The target is cell division protein ZapC from Psychromonas.

Target sequence: MDFMPKAEWQWVYDQQQGKLSVVDRDRTFPLVYQSNMLRLRESQKLSFTLEDVTRYIELFESPSLSHFEESLRCKIILHLIAIDSFHKPIMPKSWLFKSVEQPESNYANGELITLTTSGVPQSAKYMVLEQQDNFCLCMLFDEQHLFPNNKVFKQFQIIKVTTDKLKRCLAPQSQEWVSFQNAG

Starting nanobody, numbered sequentially along the chain: EVQLVESGGGVVQPGRSLRLSCAASGFYFSYAIMHWVRQAPGKGLEWIGYIGYADIIEYNPSLKSLVTISRDDSTNTLYLQMNSLRAEDTAIYYCAKLVFVLRFFGKKHKTYYWGKGTLVTVSS

Backbone model:
Amino acid sequence: MDFMPKAEWQWVYDQQQGKLSVVDRDRTFPLVYQSNMLRLRESQKLSFTLEDVTRYIELFESPSLSHFEESLRCKIILHLIAIDSFHKPIMPKSWLFKSVEQPESNYANGELITLTTSGVPQSAKYMVLEQQDNFCLCMLFDEQHLFPNNKVFKQFQIIKVTTDKLKRCLAPQSQEWVSFQNAG
Amino acid sequence: EVQLVESGGGVVQPGRSLRLSCAASGFYFSYAIMHWVRQAPGKGLEWIGYIGYADIIEYNPSLKSLVTISRDDSTNTLYLQMNSLRAEDTAIYYCAKLVFVLRFFGKKHKTYYWGKGTLVTVSS
Repeated sequence: MDFMPKAEWQWVYDQQQGKLSVVDRDRTFPLVYQSNMLRLRESQKLSFTLEDVTRYIELFESPSLSHFEESLRCKIILHLIAIDSFHKPIMPKSWLFKSVEQPESNYANGELITLTTSGVPQSAKYMVLEQQDNFCLCMLFDEQHLFPNNKVFKQFQIIKVTTDKLKRCLAPQSQEWVSFQNAG
Repeated sequence: EVQLVESGGGVVQPGRSLRLSCAASGFYFSYAIMHWVRQAPGKGLEWIGYIGYADIIEYNPSLKSLVTISRDDSTNTLYLQMNSLRAEDTAIYYCAKLVFVLRFFGKKHKTYYWGKGTLVTVSS
């Protein structure tokens, strides 16, 4: 199956269902973001721009993502581009998560970490998208994260938390294999 | 590792034509957005144009009639054809590869890998 961008790729937003997708002639790549999360207002089709293509390819072959299966890489990258292009700003929600006993700092972009729900022993893996000061923007990496009252966080949804909630995952590739930025 | 090496510069007489080359490696050349930029002595950078995926090209409107950008994906080479050269075309010419940096807490950030440049001197 081919996961490389094509000239006919488009962002398609359906206002009625509140859904964003990337569509080519034969396929639809649905994203998890709903209308209340997006800055898009009306149903529309938008080009998958030259900037989108370039960004996609740089991430697809990056050391941070190149070890994932291509279908997962594609999903991750399309959600990253969608967050950058269309996602509304979000408020921090650190209170949802348990503080760790020995908090760390200086998380790399793309690093996998664990967040544990406050008050229940429910944990899930998240990918750090960016750290600014003591805040991290994180994207759910596991398929779901369960919260009290039957609330479910879905894969690729984002949350902003303080660094004192993050627990590093033990990973064979370490920090040197994870980066979303390549700049000269 | 991204590498960009310009060539084809030198001294040329006014009215003549010149083709510059930029040899590229270390990235997927056919998907990249590649720019030509020049800097005349004592002046700032002047954008000439870019070529992107599927040979989409844009030029600086003030230079559009004088230049042609092309590329050969089989040799990973970017070209700048310049015609009817004048003394004011004397400059260091750079190729550059656009890189997008994802930023979620701030404004979008673009950066470039730059070549070392090639000097074109238009002189009698």

All structures and binding effects here are computed, not measured.

## Positions 98 and 111

What happens with L to I at position 98 and T to I at position 111, both in the binder's CDR3 loop?

L98 only grazes target T54 and E58, and T111 grazes target A183 and G184. Predicted affinity rises, and this variant becomes the running best. I98 remains peripheral, while I111 rests against target F180. That hydrophobic contact may explain the gain, though neither mutation is tested alone.

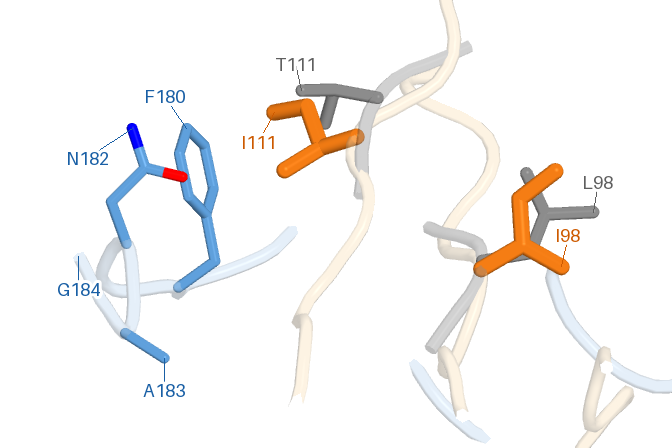
T to I at 111 and L to I at 98, with old side chains gray, new ones orange, and target F180, N182, A183 and G184 blue. Here and below, any dashes link polar atoms that lie close in one sampled model; the text follows the consensus of the predictions, so the two can differ.

## Positions 52 and 102

How does the binder take G to D at position 52, in CDR2, with L to F at position 102, in CDR3?

G52 skims target L50, and L102 lies against target L80 and D84. The modelled interaction gets much weaker. D52 finds no lasting partner, F102 additionally reaches target R55, L59 and I81, and the binder shifts, losing contacts made by its Y31, Y53 and I56. Either larger side chain could be displacing it.

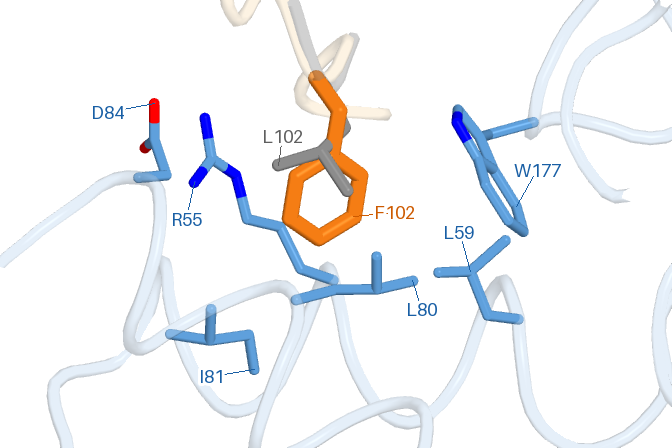
L to F at 102, among target R55, L59, L80, I81 and D84.

## Positions 52 and 53

What about G to L at position 52 with Y to E at position 53?

G52 brushes target L50, while Y53 meets target K6, A7 and V53 and hydrogen-bonds to the P5 backbone. The variant badly underperforms in silico. It has no reliable placement, so crowding at 52 and loss of the ring at 53 remain conjectures.

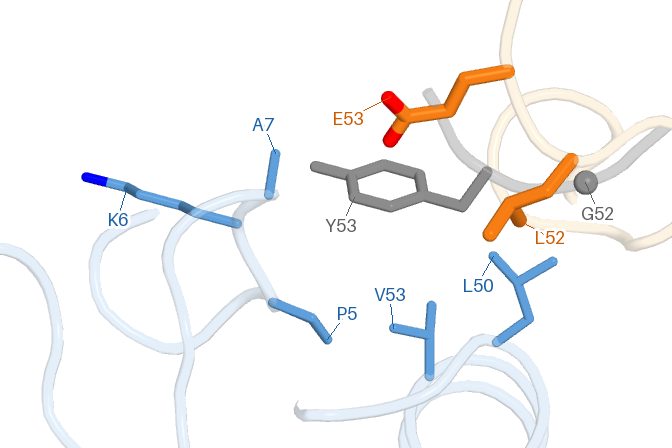
Y to E at 53 and G to L at 52, overlaid on the earlier pose near target P5, K6, L50 and V53.

## Position 53

Does Y to F at position 53 make a difference?

The mutation removes the hydroxyl of a tyrosine that bonds to the backbone of target P5. It is predicted to improve binding and joins the running best. F53 sits against target P5, K6, A7 and V53, although binder F105 loses target Q131. This patch apparently values a nonpolar ring above the hydrogen bond.

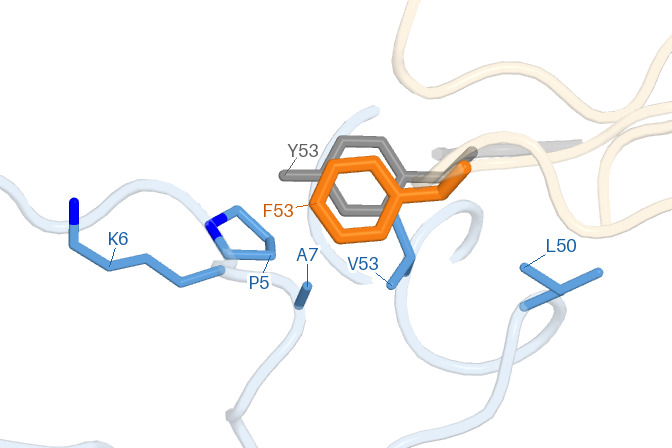
Y to F at 53, beside target P5, K6, A7 and V53.

## Position 100

What follows from F to Q at position 100, in CDR3?

F100 contacts target E51 and R55 and has a backbone hydrogen bond with target T54. Predicted affinity holds about level, and F100 stays. Backbone hydrogen bonds now join Q100 to target R55 and binder Y31 to target T54, perhaps offsetting the lost packing.

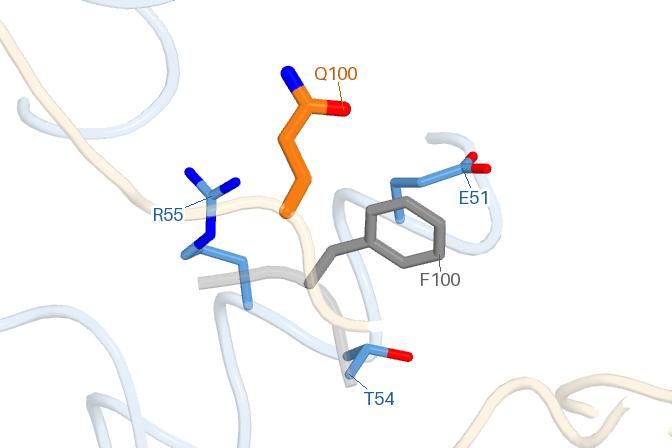
F to Q at 100, with target E51, T54 and R55.

## Positions 105 and 111

How does CDR3 fare with F to I at position 105 and I to L at position 111?

In the running best, F105 touches target L59, L80 and F180, and I111 also meets F180. This variant is expected to be a weaker binder. I105 keeps only target L59, and L111 has no stable contact. Losing F180 from both positions is a plausible cause.

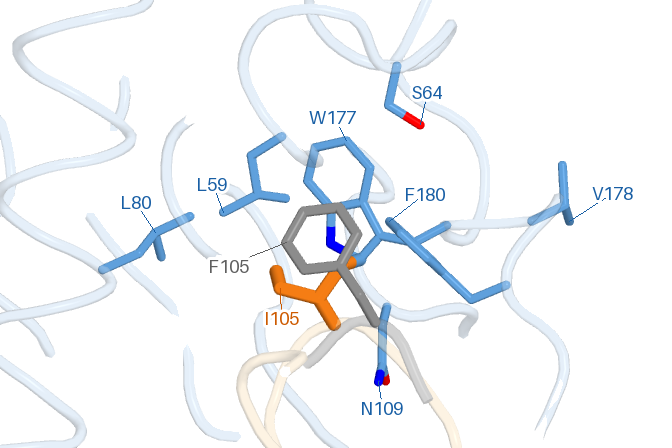
F to I at 105, near target L59, L80 and F180.

## Position 102

What does L to G at position 102 do?

L102 nestles among target R55, L80, I81 and D84. Predicted affinity falls sharply. Glycine only skims R55 and D84, the binder shifts, and its F100 loses target R55. Binder F105 gains target S64 and L65, evidently too little to compensate. Leucine probably anchors the loop against these helices.

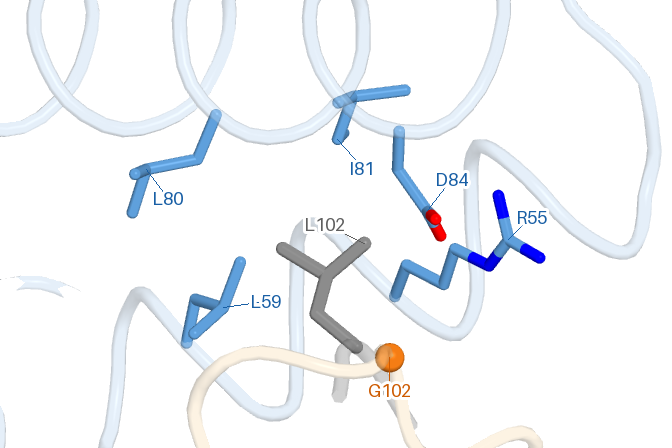
L to G at 102, among target R55, L80, I81 and D84.

## Positions 103 and 105

And R to H at position 103 with F to L at position 105?

R103, in CDR3, forms salt bridges with target D84 and E130, while F105 contacts target L59, L80 and F180. The modelled interaction is essentially unchanged, and neither mutation is kept. H103 loses the bridges, but L105 settles against target E130, Q132 and L137, adding backbone hydrogen bonds. Losses and gains may cancel.

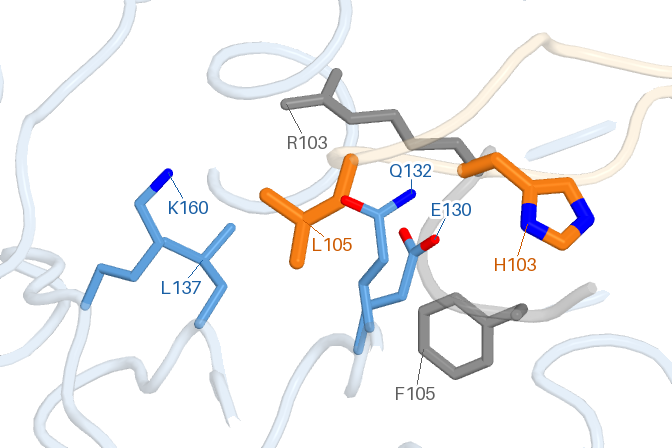
F to L at 105 and R to H at 103, with the old binder overlaid on the new pose near target E130, Q132, L137 and K160.

## Positions 31 and 98

What comes of Y to K at position 31, in CDR1, with I to V at position 98?

Y31 covers target M4, P5, V53 and I57, whereas I98 hardly reaches target T54. The pair is predicted to impair binding severely. K31 retains only M4 and I57, V98 stays marginal, and binder I56 loses target L50. A charged chain likely covers this hydrophobic patch poorly, though the valine may contribute.

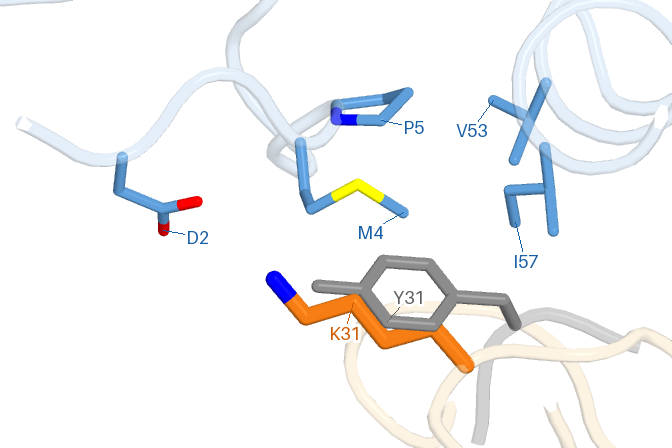
Y to K at 31, by target M4, P5, V53 and I57.

## Position 99

How does V to D at position 99 play out?

This CDR3 valine leans on target E58. The variant underperforms in silico. D99 still touches E58 but brings negative charges together, and their repulsion probably outweighs a hydrogen bond gained between binder Y28 and target E61.

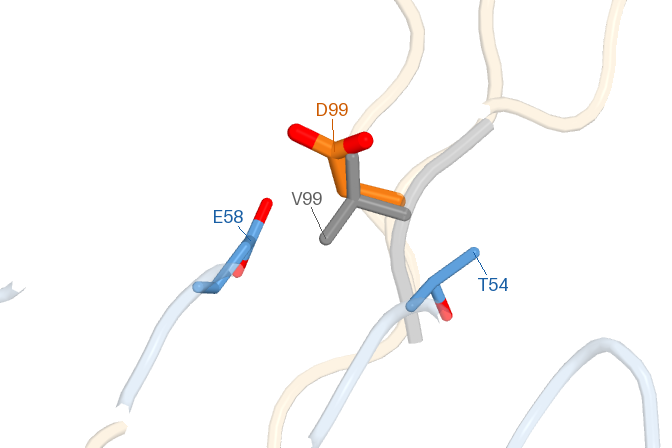
V to D at 99, beside target T54 and E58.

## Position 101

What is the effect of V to I at position 101?

V101, in CDR3, rests on target F180. Predicted affinity is about the same, so valine remains. Isoleucine meets the same ring, and its extra carbon seems to add little.

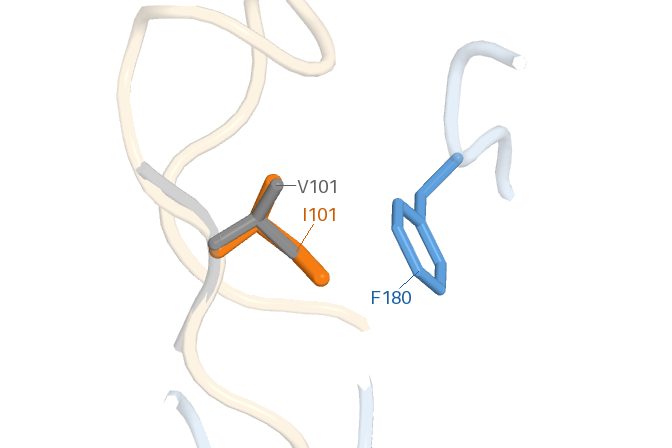
V to I at 101, next to target F180.

## Positions 100 and 112

What if F to D at position 100 accompanies Y to W at position 112?

F100 lies along target E51, T54 and R55, while Y112, also in CDR3, has no consistent partner. The result is expected to be a much weaker binder. D100 scarcely reaches E51 and R55, and W112 just brushes target N182. Since glutamine is tolerated at 100, repulsion from target E51 is likelier than ring loss alone, but tryptophan could share the blame.

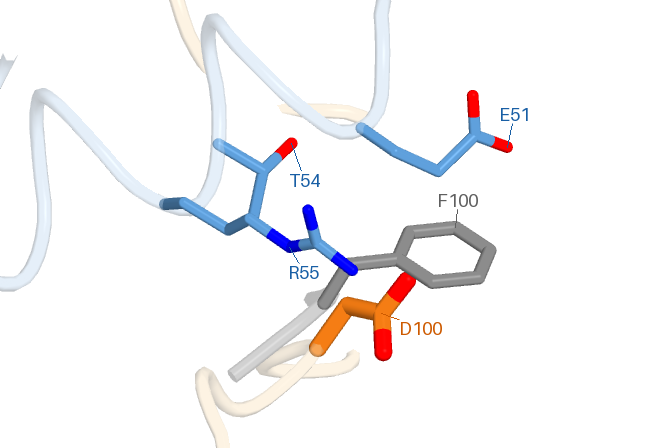
F to D at 100, with target E51, T54 and R55.

## Positions 28 and 109

Where do Y to L at position 28 and H to E at position 109 lead?

Y28, in CDR1, touches target M4, I57 and E61, and H109, in CDR3, makes no lasting contact. The variant outperforms the running best in silico and replaces it. L28 keeps I57 and E61, while E109 stays unengaged. Elsewhere, binder V99, F105 and Y113 gain target V178, Q131 and F180, respectively. CDR3 may sit better, but the mutated residues' own contacts do not explain the gain.

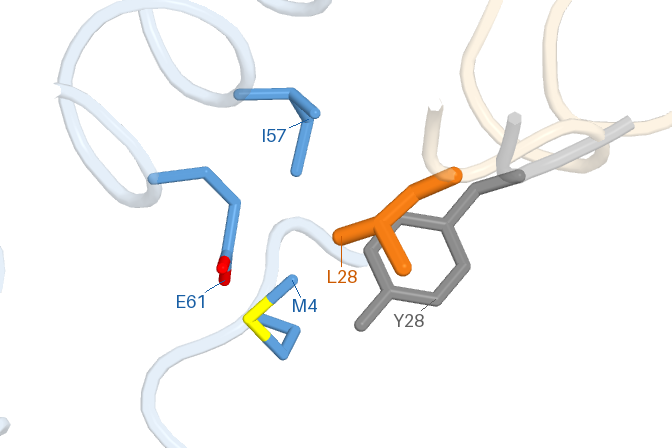
Y to L at 28, near target M4, I57 and E61.

## Positions 28 and 105

How about L to E at position 28 with F to N at position 105?

L28 contacts target I57 and E61. F105 now lies across target strand residues E130, Q131, Q132, F135, L137 and K160. Predicted affinity falls steeply, and no dependable pose emerges. Charge repulsion near E61, lost hydrophobic cover on the strands, or both could be responsible.

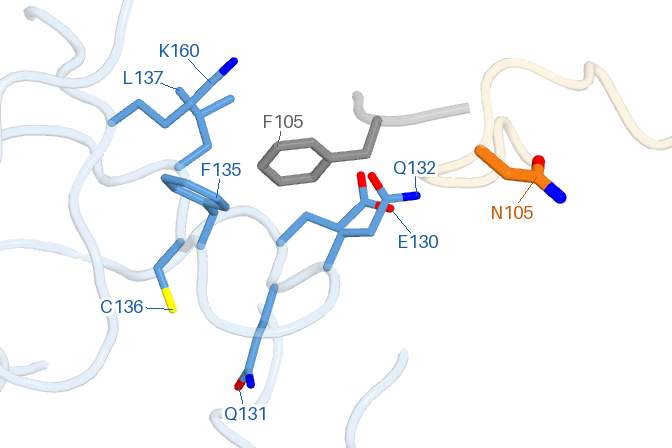
F to N at 105, overlaid on the earlier pose by target E130, Q132, F135 and L137.

## Positions 53 and 103

What results from F to Y at position 53 with R to S at position 103?

F53 touches target P5, K6 and V53, and R103 now forms a salt bridge with target E176. The modelled interaction gets weaker. Y53 regains its hydrogen bond to P5, S103 trades the bridge for a hydrogen bond to target E130, and binder I111 loses target F180. This fits the earlier preference for phenylalanine, although serine may also cost something.

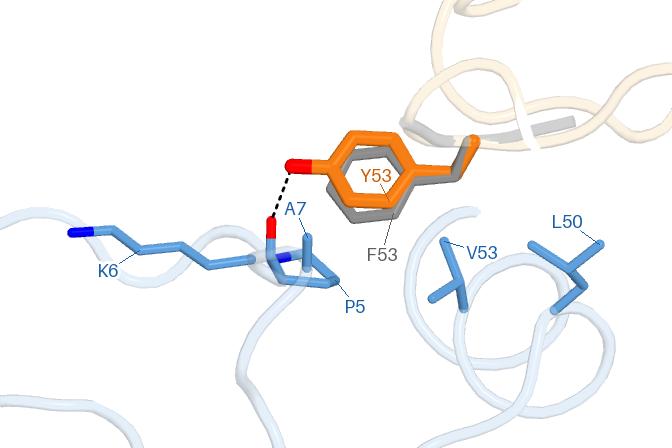
F to Y at 53, beside target P5, K6 and V53.

## Positions 97 and 102

What do K to A at position 97 and L to T at position 102 bring?

In CDR3, K97 forms a salt bridge with target E58, and L102 meets target R55, L59 and D84. The mutations are predicted to impair binding greatly. The binder cannot be placed with confidence, but removing the charge pair and shrinking a hydrophobic anchor could both matter.

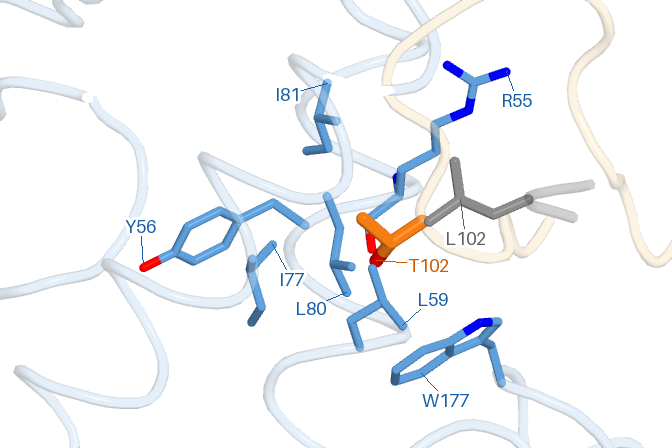
L to T at 102, overlaid on the earlier pose among target R55, L59 and L80.

## The overall best

Which design comes out on top?

It carries L28, F53, I98, E109 and I111, and is expected to be a much stronger binder than the start, with a confidently modelled interface.

Its sequence: EVQLVESGGGVVQPGRSLRLSCAASGFLFSYAIMHWVRQAPGKGLEWIGYIGFADIIEYNPSLKSLVTISRDDSTNTLYLQMNSLRAEDTAIYYCAKIVFVLRFFGKKEKIYYWGKGTLVTVSS

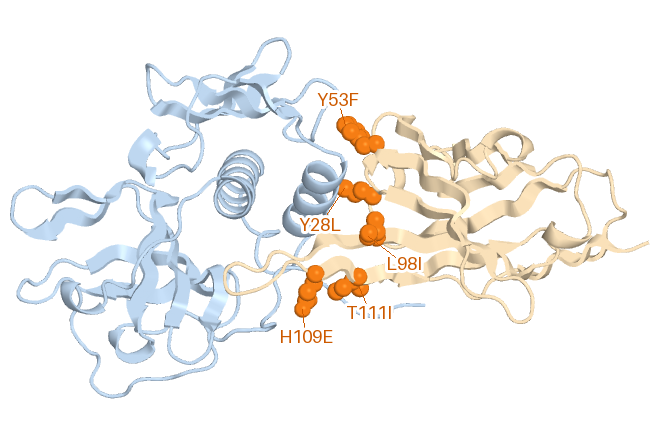
The final complex, with the target pale blue, the binder pale orange and side chains that differ from the start as orange spheres.

## What ZapC wants

Which features do the predictions favor?

They favor hydrophobic cover from the binder: tyrosine at 31 and phenylalanine at 53 around target P5 and V53, leucine at 28 beside target I57, leucine at 102 against the helices, and isoleucine at 111 on target F180. Binder F104 and F105 cover the strands, though 104 is never varied and 105 accepts leucine in one paired variant. Binder K97 and R103 complement acidic target residues.

The predictions argue against aspartate at 99 and glycine at 102. With less certainty, because the mutations come in pairs, they also disfavor acidic residues at 28, 53 and 100, lysine at 31, larger residues at 52, phenylalanine or threonine at 102, and isoleucine or asparagine at 105.